# Mutating a minibinder against a bacterial 3'-5' exonuclease

The target is a bacterial 3'-5' exonuclease.

Target sequence: MQTRLVFDIETAGYDFDSLDDQMKEYLLKFAETDEEIEAEKLKINMYAYTAQTVCIGMLNVDTMKGQVLVQAPEGADRWVSDDGNVEYIPGTEEDVLRGFWKVVAQYEQIISYNGRGFDGPFLHLRSAMKNIKPTRNLVPYRYDASRHCDLLDQMSFYGSYRRFSLDFVCTSMGIESPKRQGVTGMDVWELFREGNYKDIAEYNYRDLIATRELFLRWDNFINIG

Starting binder: SERRRRYVEAARELVKNVRGILARIFNRLVSLVEELVDNGDEEELRQRIEYLIDLLEFFRDEGDEDIDTIIDEAREILEEQ

Predicted starting complex, target first:
């Protein structure tokens, strides 16, 4: 029986100029300056309708074993993390999505940071666009953390307290922050364009570790019911 | 005017926490706000600042506590007008 799984995704947009003309018009219709146009183009990295799933990491909370599925060129070899806990598995986007749905079905609880607001909806919508059926609901009833514990919800007390970034919360708790390693979510877009899938996958694993550590802190010291 | 200049100062401080290609875009947007602070139409200044705030919220996960604080302060100033 598998009980608790941390997951986290990385995304990257298609080339804006390759989008359908009507889609481009829609996305830019309220941008008035060249700077606003450039900013709106950057947002496509985050939309399920204009971006693709680059990486999905999954880590068992209890065993610390897992896998990081990453989009990579045909023929890319698997490799293992320095600590031996996760395997990095290259594949197509379809391989990454199907692999995720197979694994996530085996767990009672999933854990994320803002996964209800981003990762869950992104994966559902992107999978639908690829004709891939989900194996569970990633965005269940918000106030029942037993199926999906979104730590952003928990640490903000469902909006009674202000939100902070994962980096800020981890640093304040004495947990090593993913951003200390020099790679952010925005760097993923450029790394993907450069074909540097290994740095993306290894960054994603660092996010998983941090999220797991935060979950354990929350579960032990904040979660009383 | 002093309130407007604090908007610009706050936005520039936040840009330091944003990396890569997004930092370039934010710096250009702040520069446009700076051009308006002394000479621009007040409604245009408000619209540019509101856009910047919305953009910061969209990319919030790449910032820290200071972004949230500055967004709250900026919204309060806009509501006072």
């Amino acid at each position: 029986m598998q009980t608790r799984l941390v997951f986290d995704i990385e995304t990257a947009g298609y080339d804006f100029d390759s989008l359908d003309d009507q889609m481009k018009e829609y996305l830019l219709k309220f941008a008035e300056t060249d700077e606003e146009i450039e900013a709106e183009k950057l947002k496509i990295n985050m939309y399920a309708y204009t971006a693709q799933t680059v990486c999905i990491g999954m880590l068992n909370v209890d065993t610390m074993k897992g896998q990081v599925l990453v989009q990579a060129p045909e023929g890319a070899d698997r490799w293992v993390s320095d600590d031996g806990n996760v395997e990095y598995i290259p594949g197509t986007e379809e391989d990454v999505l199907r692999g995720f749905w197979k694994v996530v079905a085996q767990y009672e609880q999933i854990i994320s940071y803002n996964g209800r607001g981003f990762d869950g909806p992104f994966l559902h919508l992107r999978s639908a666009m690829k004709n891939i059926k989900p194996t569970r609901n990633l965005v269940p009833y918000r106030y029942d953390a037993s199926r999906h514990c979104d730590l952003l919800d928990q640490m903000s007390f469902y909006g009674s307290y202000r939100r902070f970034s994962l980096d800020f919360v981890c640093t304040s708790m004495g947990i090593e922050s993913p951003k200390r390693q020099g790679v952010t979510g925005m760097d993923v877009w450029e790394l993907f364009r450069e074909g540097n899938y290994k740095d993306i996958a290894e960054y994603n694993y660092r996010d998983l570790i941090a999220t797991r550590e935060l979950f354990l802190r929350w579960d032990n010291f904040i979660n009383i019911g | 005017s002093e309130r407007r200049r604090r908007y610009v100062e706050a936005a520039r401080e936040l840009v330091k926490n944003v990396r890569g290609i997004l930092a370039r875009i934010f710096n250009r947007l702040v520069s446009l706000v700076e051009e308006l602070v002394d000479n621009g139409d007040e409604e245009e200044l408000r619209q540019r600042i509101e856009y910047l705030i919305d953009l910061l919220e969209f990319f919030r996960d790449e910032g820290d506590e200071d972004i949230d604080t500055i967004i709250d302060e900026a919204r309060e100033i806009l509501e006072e007008q």

All structures and binding effects described here were predicted by computation, not measured in a laboratory.

## Round 1: F58K

The starting binder served as the first reference, the best design so far. Its Phe58, in helix 3, lay against the target's Lys43, Met46 and Tyr47. With lysine in its place, the modelled interface deteriorated, and the mutation was dropped. No reliable binding pose emerged, probably because a broad nonpolar ring had given way to a positive charge beside Lys43.

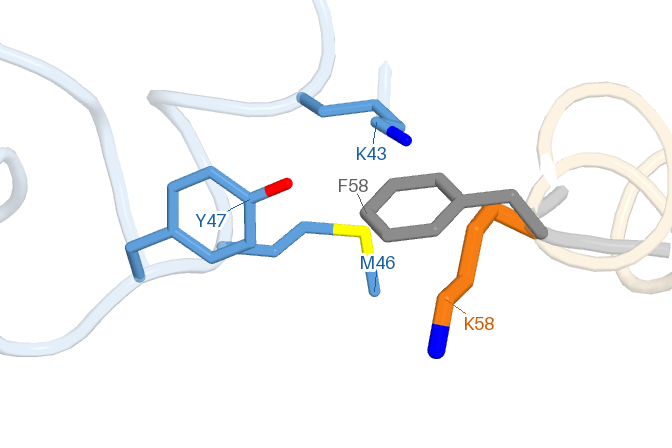
F58K beside target Lys43, Met46 and Tyr47, with the old side chain gray, the new one orange and target residues blue. Each close-up shows one of several predicted models, with close polar atoms joined by dashes; the text counts only contacts that most of the models share.

## Round 2: E62R

Binder Glu62, in helix 3, rested on the target's Met186. Arginine there left the modelled interface essentially unchanged and was not kept. It formed a salt bridge with target Glu10, touched Met46, Gly185 and Met186, and made a backbone hydrogen bond with Met186. Losses elsewhere may have offset these gains: binder Arg28 and Thr69 released target Glu38 and Arg162, respectively.

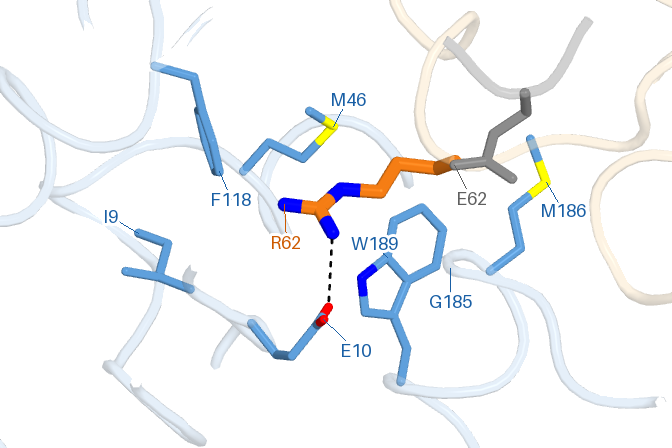
E62R with target Glu10, Met46, Gly185 and Met186.

## Round 3: Y51N

Tyr51, in binder helix 3, packed against target Glu36, Ala39 and Glu40, hydrogen bonding to Glu40 and the backbone of Glu36. Substituting asparagine was expected to hurt binding and was not adopted. The variant could not be placed confidently on the target. Asparagine can form hydrogen bonds, but presumably lacked tyrosine's reach and packing surface.

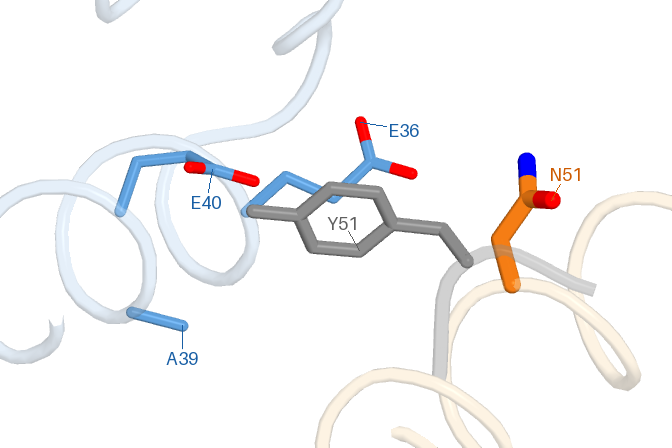
Y51N with target Glu36, Ala39 and Glu40.

## Round 4: L55K and D68E

Binder Leu55, in helix 3, covered target Ala39, while Asp68, in helix 4, only grazed target Arg162, Arg163 and Phe164. When they became lysine and glutamate, the modelled interface deteriorated sharply, and both mutations were discarded. No dependable pose remained. Burying a charge against alanine seemed the likelier cause, although the pair did not separate the two effects.

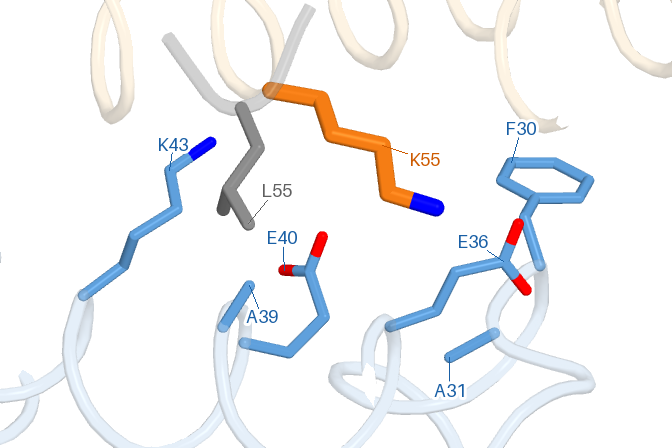
L55K with target Glu36, Ala39, Glu40 and Lys43.

## Round 5: E65S

Glu65, in a binder loop, leaned on target Phe168. Serine was expected neither to help nor to hurt, so the reference stood. Ser65 touched target Phe164 and Phe168, and its backbone hydrogen bonded to Arg162. The glutamate side chain was apparently dispensable.

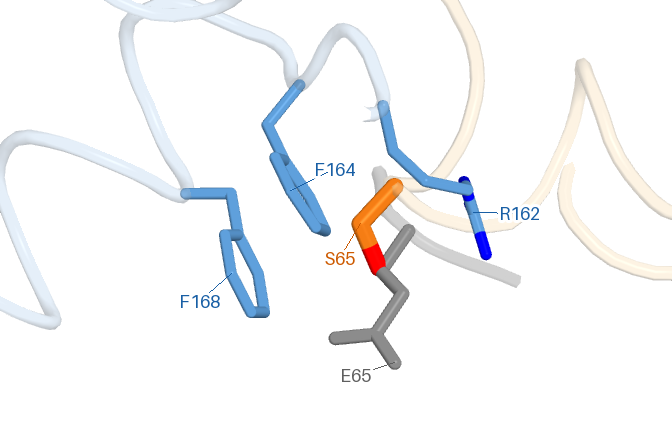
E65S with target Arg162, Phe164 and Phe168.

## Round 6: E62K and T69D

This round changed binder Glu62, which touched target Met186, and Thr69, which hydrogen bonded from helix 4 to target Arg162. The modelled interface improved, making this variant the reference. Lys62 packed against the target's Met46 and Met186 and made a backbone hydrogen bond with the latter. Asp69 formed a salt bridge with Arg162, although several contacts from binder Ile21, Arg28 and Tyr51 disappeared.

Because a positive residue at 62 had been neutral in round 2, the new charge pair at 69 was a plausible source of the gain. Neither mutation was tested alone, however.

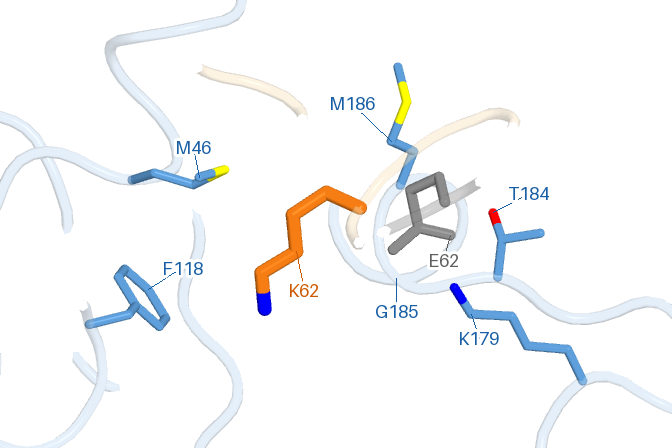
E62K with target Met46, Gly185 and Met186.

## Round 7: R28L and L52Y

In the new reference, Arg28 of binder helix 2 formed a salt bridge with target Glu36, which Leu52 of helix 3 also touched. Changing them to leucine and tyrosine made no appreciable difference to the modelled interface, and neither was retained. Leu28 lay against target Glu35, while Tyr52 touched and hydrogen bonded to Glu36. One polar interaction may simply have replaced another.

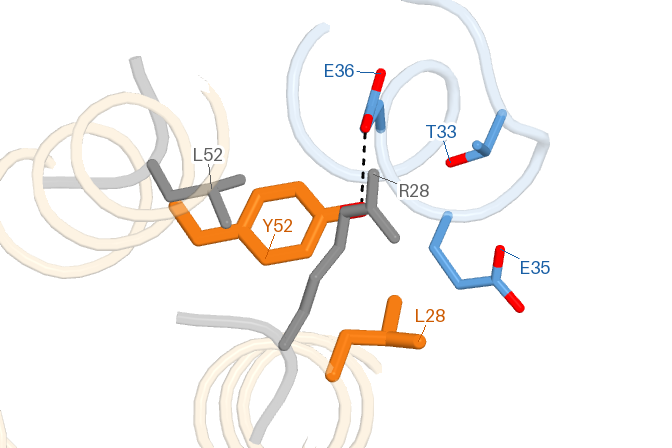
R28L and L52Y with target Thr33, Glu35 and Glu36.

## Round 8: I25K

Ile25, in binder helix 2, sat against target Glu35 and Glu36. Lysine at this position was expected to hurt binding severely and was rejected. The prediction yielded no trustworthy pose. Acidic neighbours might seem to invite lysine, but isoleucine was probably supplying close nonpolar packing that a flexible, charged chain could not replace.

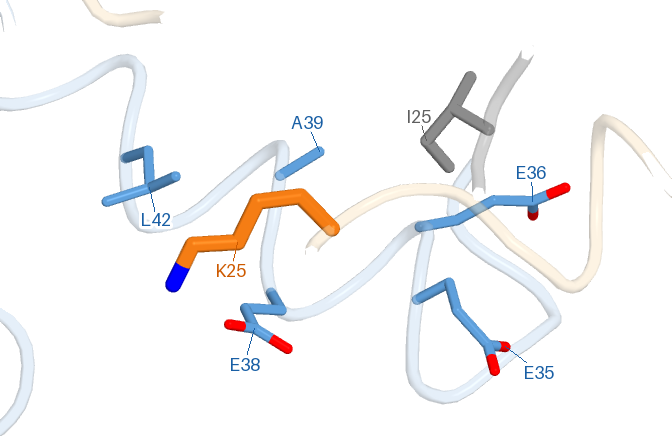
I25K laid onto the reference pose, with target Glu35, Glu36, Glu38, Ala39 and Leu42.

## Round 9: I21H

Binder Ile21, also in helix 2, contacted target Glu35, Glu38 and Ala39. The modelled interface deteriorated with histidine, so isoleucine stayed. His21 lay against target Met186 and Glu190 instead, while binder Leu32 and Tyr51 gained contacts. The change of partners suggested a shifted pose, perhaps because the polar ring fitted isoleucine's site poorly.

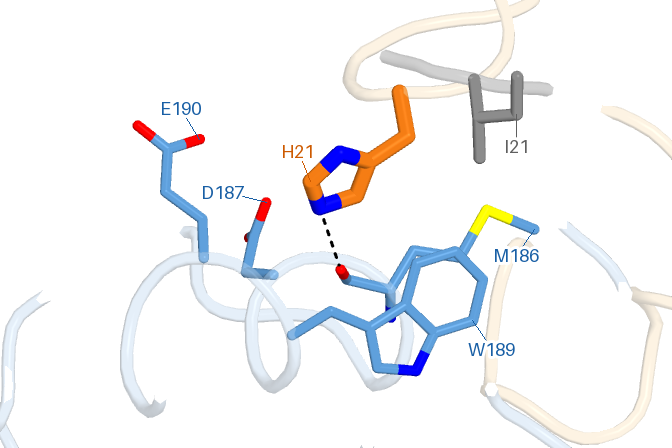
I21H with target Met186 and Glu190, the old binder laid onto the new pose.

## Round 10: Q47R

Gln47, in binder helix 3, had no persistent contact with the target. Arginine was expected to help, and it entered the reference. Arg47 packed against target Glu32 and formed salt bridges with both Glu32 and Glu36, while binder Leu32 gained contacts with target Thr33 and Glu35. A long, positive side chain evidently suited this acidic edge. The gain came even though binder Arg48 lost its bridge to Glu36 and binder Glu44 approached the like-charged Glu32.

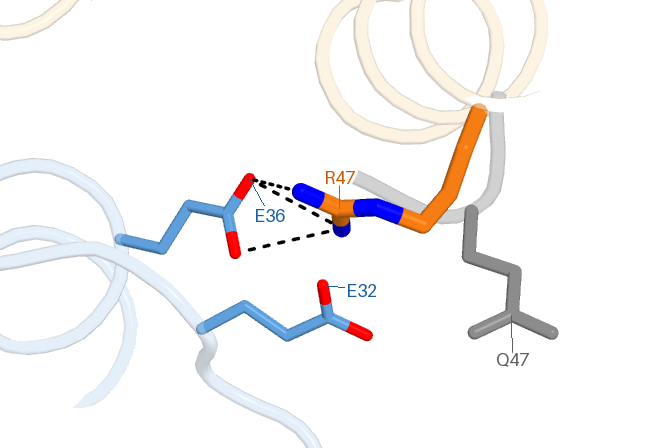
Q47R with target Glu32 and Glu36, the old binder laid onto the new pose.

## Round 11: L29E and E57R

Binder Leu29, in helix 2, packed on target Glu35, and Glu57, in helix 3, paired with target Arg163. Glutamate and arginine at these respective positions caused the modelled interface to deteriorate greatly, and neither was carried forward. Glu29 put a negative charge beside Glu35, Arg57 found no lasting partner, and binder Leu32 lost its contacts. Repulsion, the broken salt bridge or both could have been responsible.

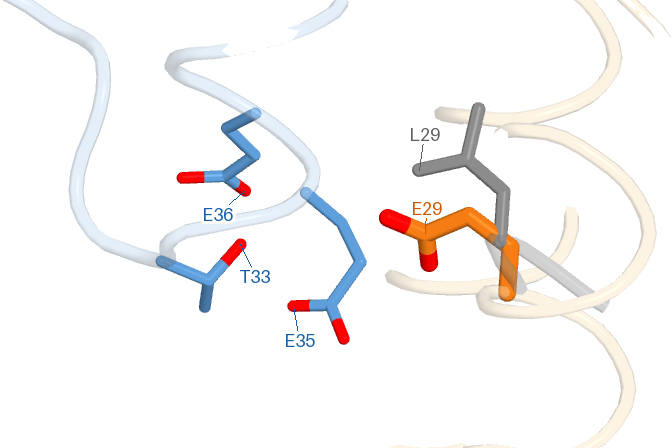
L29E with target Thr33, Glu35 and Glu36.

## Round 12: G63L

Gly63, in binder helix 3, barely brushed target Lys179 and Met186. With leucine, the modelled interface improved, and the reference was updated. Leu63 made no stable target contact, so contacts did not explain the gain. Leucine favors helices more than glycine does and may have steadied the binder itself.

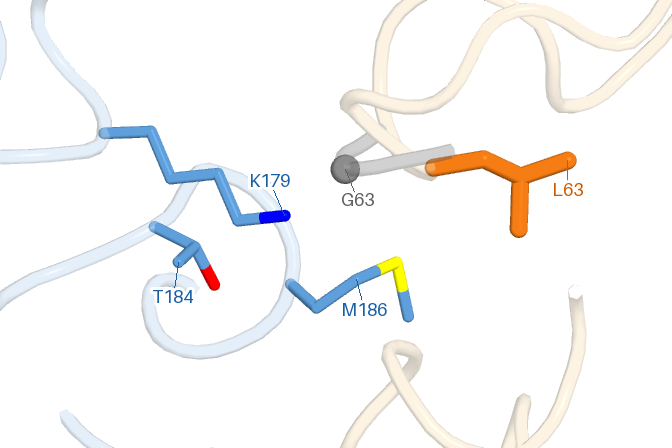
G63L with target Lys179, Thr184 and Met186.

## Round 13: D68Y

Binder Asp68 still only skimmed target Arg162, Arg163 and Phe164. Tyrosine there left the modelled interface much as before and was set aside. The ring barely reached Arg163, and binder Lys62 lost a contact with target Gly185. The extra bulk apparently found little to pack against.

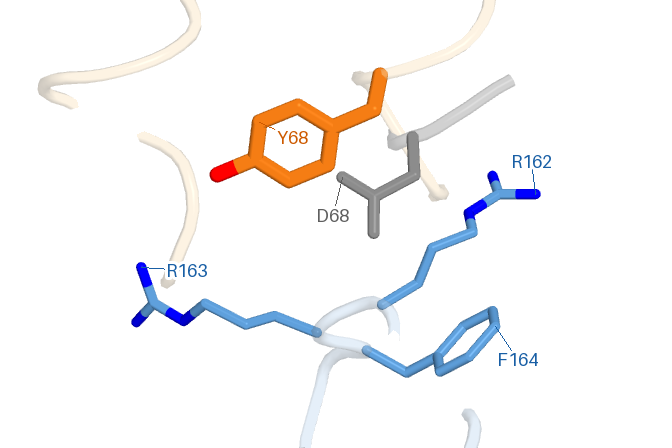
D68Y with target Arg162, Arg163 and Phe164.

## Round 14: E65V and D68E

Binder Glu65 now formed a salt bridge with target Lys179, while Asp68 remained at the fringe of target Arg162, Arg163 and Phe164. Valine at 65 and glutamate at 68 were together expected to help, and both joined the reference. Val65 had no regular target contact, but Glu68 packed against Arg162, and binder Leu22 reached target Trp189.

Glutamate's extra length may have mattered, although neither mutation could be credited alone. Its acceptance here also pointed to L55K as the likely problem in round 4.

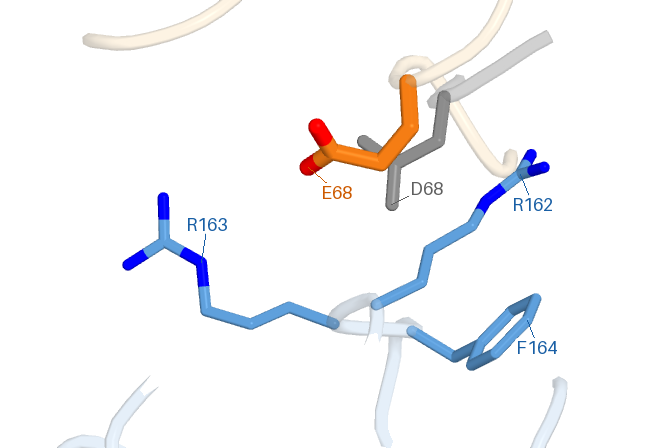
D68E with target Arg162, Arg163 and Phe164.

## Round 15: L29K and L32E

In binder helix 2, Leu29 touched target Glu35, and Leu32 touched Thr33 and Glu35. The modelled interface deteriorated when they became lysine and glutamate, so both leucines stayed. Lys29 formed a salt bridge with target Glu36, but Glu32 of the binder disengaged, and other contacts rearranged. Both charges had now fared poorly at 29, suggesting that nonpolar packing mattered there, though each had come with a second mutation.

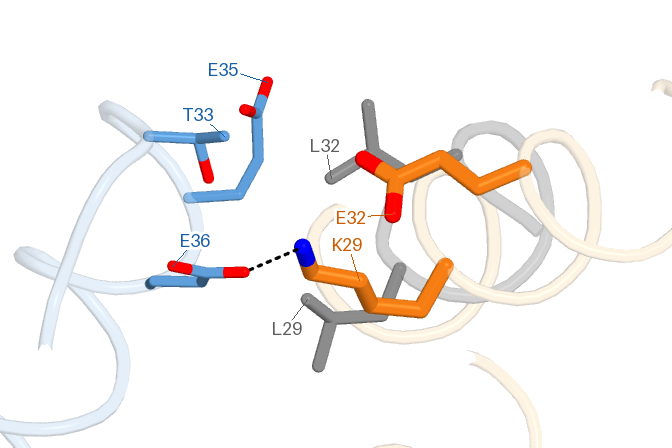
L29K and L32E with target Thr33, Glu35 and Glu36.

## Round 16: E73R

Glu73, in binder helix 4, had no steady partner on the target. Reversing its charge had no clear effect on the modelled interface, and the mutation was not kept. Arg73 likewise made no lasting contact, which probably explained the indifference. Elsewhere, binder Arg28 gained a salt bridge, while Asp69 lost one and Leu22 left target Trp189.

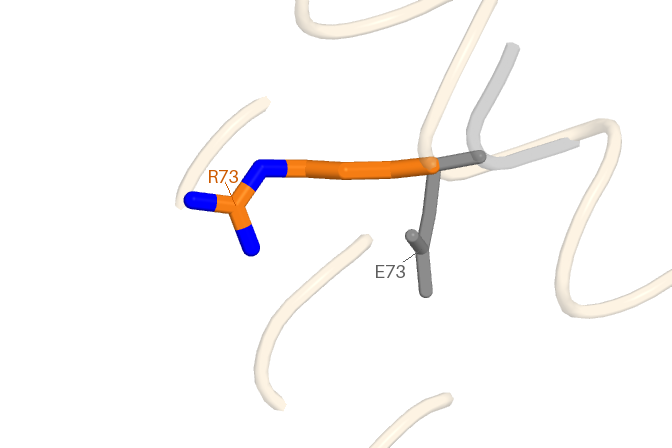
E73R, with no target residue near enough to draw.

## Round 17: G20A and F59Y

Gly20, in a binder loop, scarcely touched target Asp187, whereas Phe59, in helix 3, nestled among target Leu42, Lys43, Met46 and Trp189. Alanine and tyrosine in their places were expected to hurt considerably and were abandoned. Ala20 had no steady contact, Tyr59 retained only Trp189, and binder Lys62 lost its hold on that tryptophan. The added hydroxyl may have been unwelcome in a largely nonpolar pocket, but losing glycine could also have strained the loop.

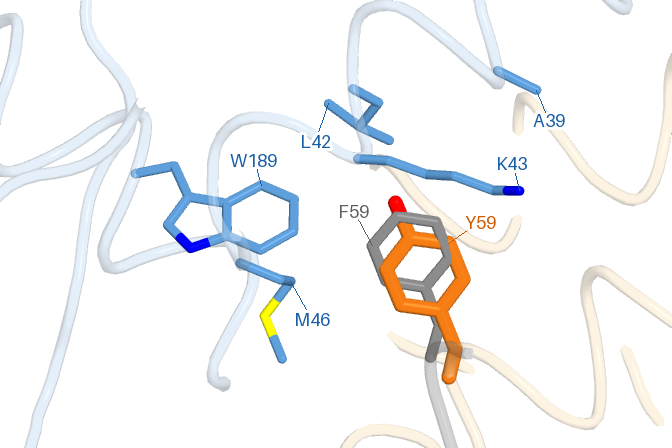
F59Y with target Leu42, Lys43, Met46 and Trp189.

## Round 18: A23G and Q81N

Neither Ala23, in binder helix 2, nor the terminal Gln81 made sustained contact with the target. With glycine and asparagine, the modelled interface held steady, and the reference remained. The new residues also lacked target contacts, consistent with positions outside the binding surface.

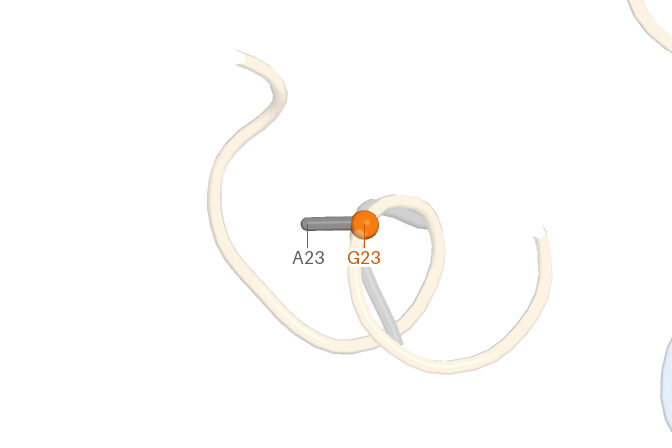
A23G, with no target residue near enough to draw.

## What the predictions favor

The best design was the reference from round 14, carrying Q47R, E62K, G63L, E65V, D68E and T69D. Its modelled interface was greatly improved over the start and was predicted with confidence.

Final binder: SERRRRYVEAARELVKNVRGILARIFNRLVSLVEELVDNGDEEELRRRIEYLIDLLEFFRDKLDVDIEDIIDEAREILEEQ

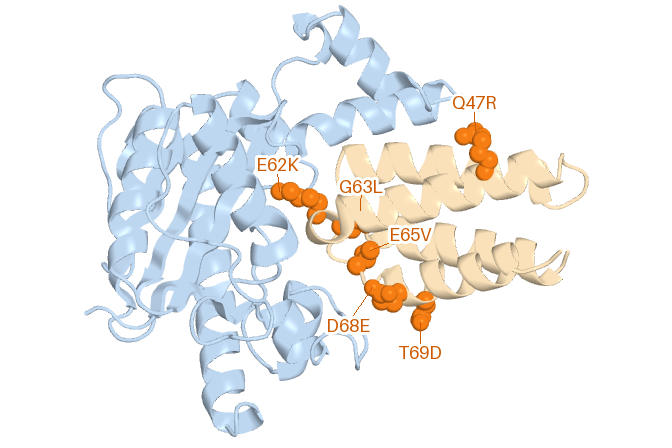
The final complex, with the target pale blue, the binder pale orange and side chains differing from the start as orange spheres.

The predictions favor a nonpolar core: binder Ile21, Ile25 and Leu55 against the target helix bearing Ala39 and Leu42, with Leu29 and Leu32 against Glu35. They favor aromatic rings beside it, with Tyr51 reaching target Glu36 and Glu40, Phe58 covering Lys43, Met46 and Tyr47, and Phe59 among Leu42, Met46 and Trp189.

Around that core, they favor complementary charges: binder Arg47 for target Glu32 and Glu36, Lys62 for Glu10, and acidic residues at 66, 68 and 69 around Arg162. Leucine is preferred to glycine at binder position 63, possibly for helix stability. The changes to avoid are shortening Tyr51 and putting charged or more polar side chains into the core, even where an opposite charge lies nearby on the target.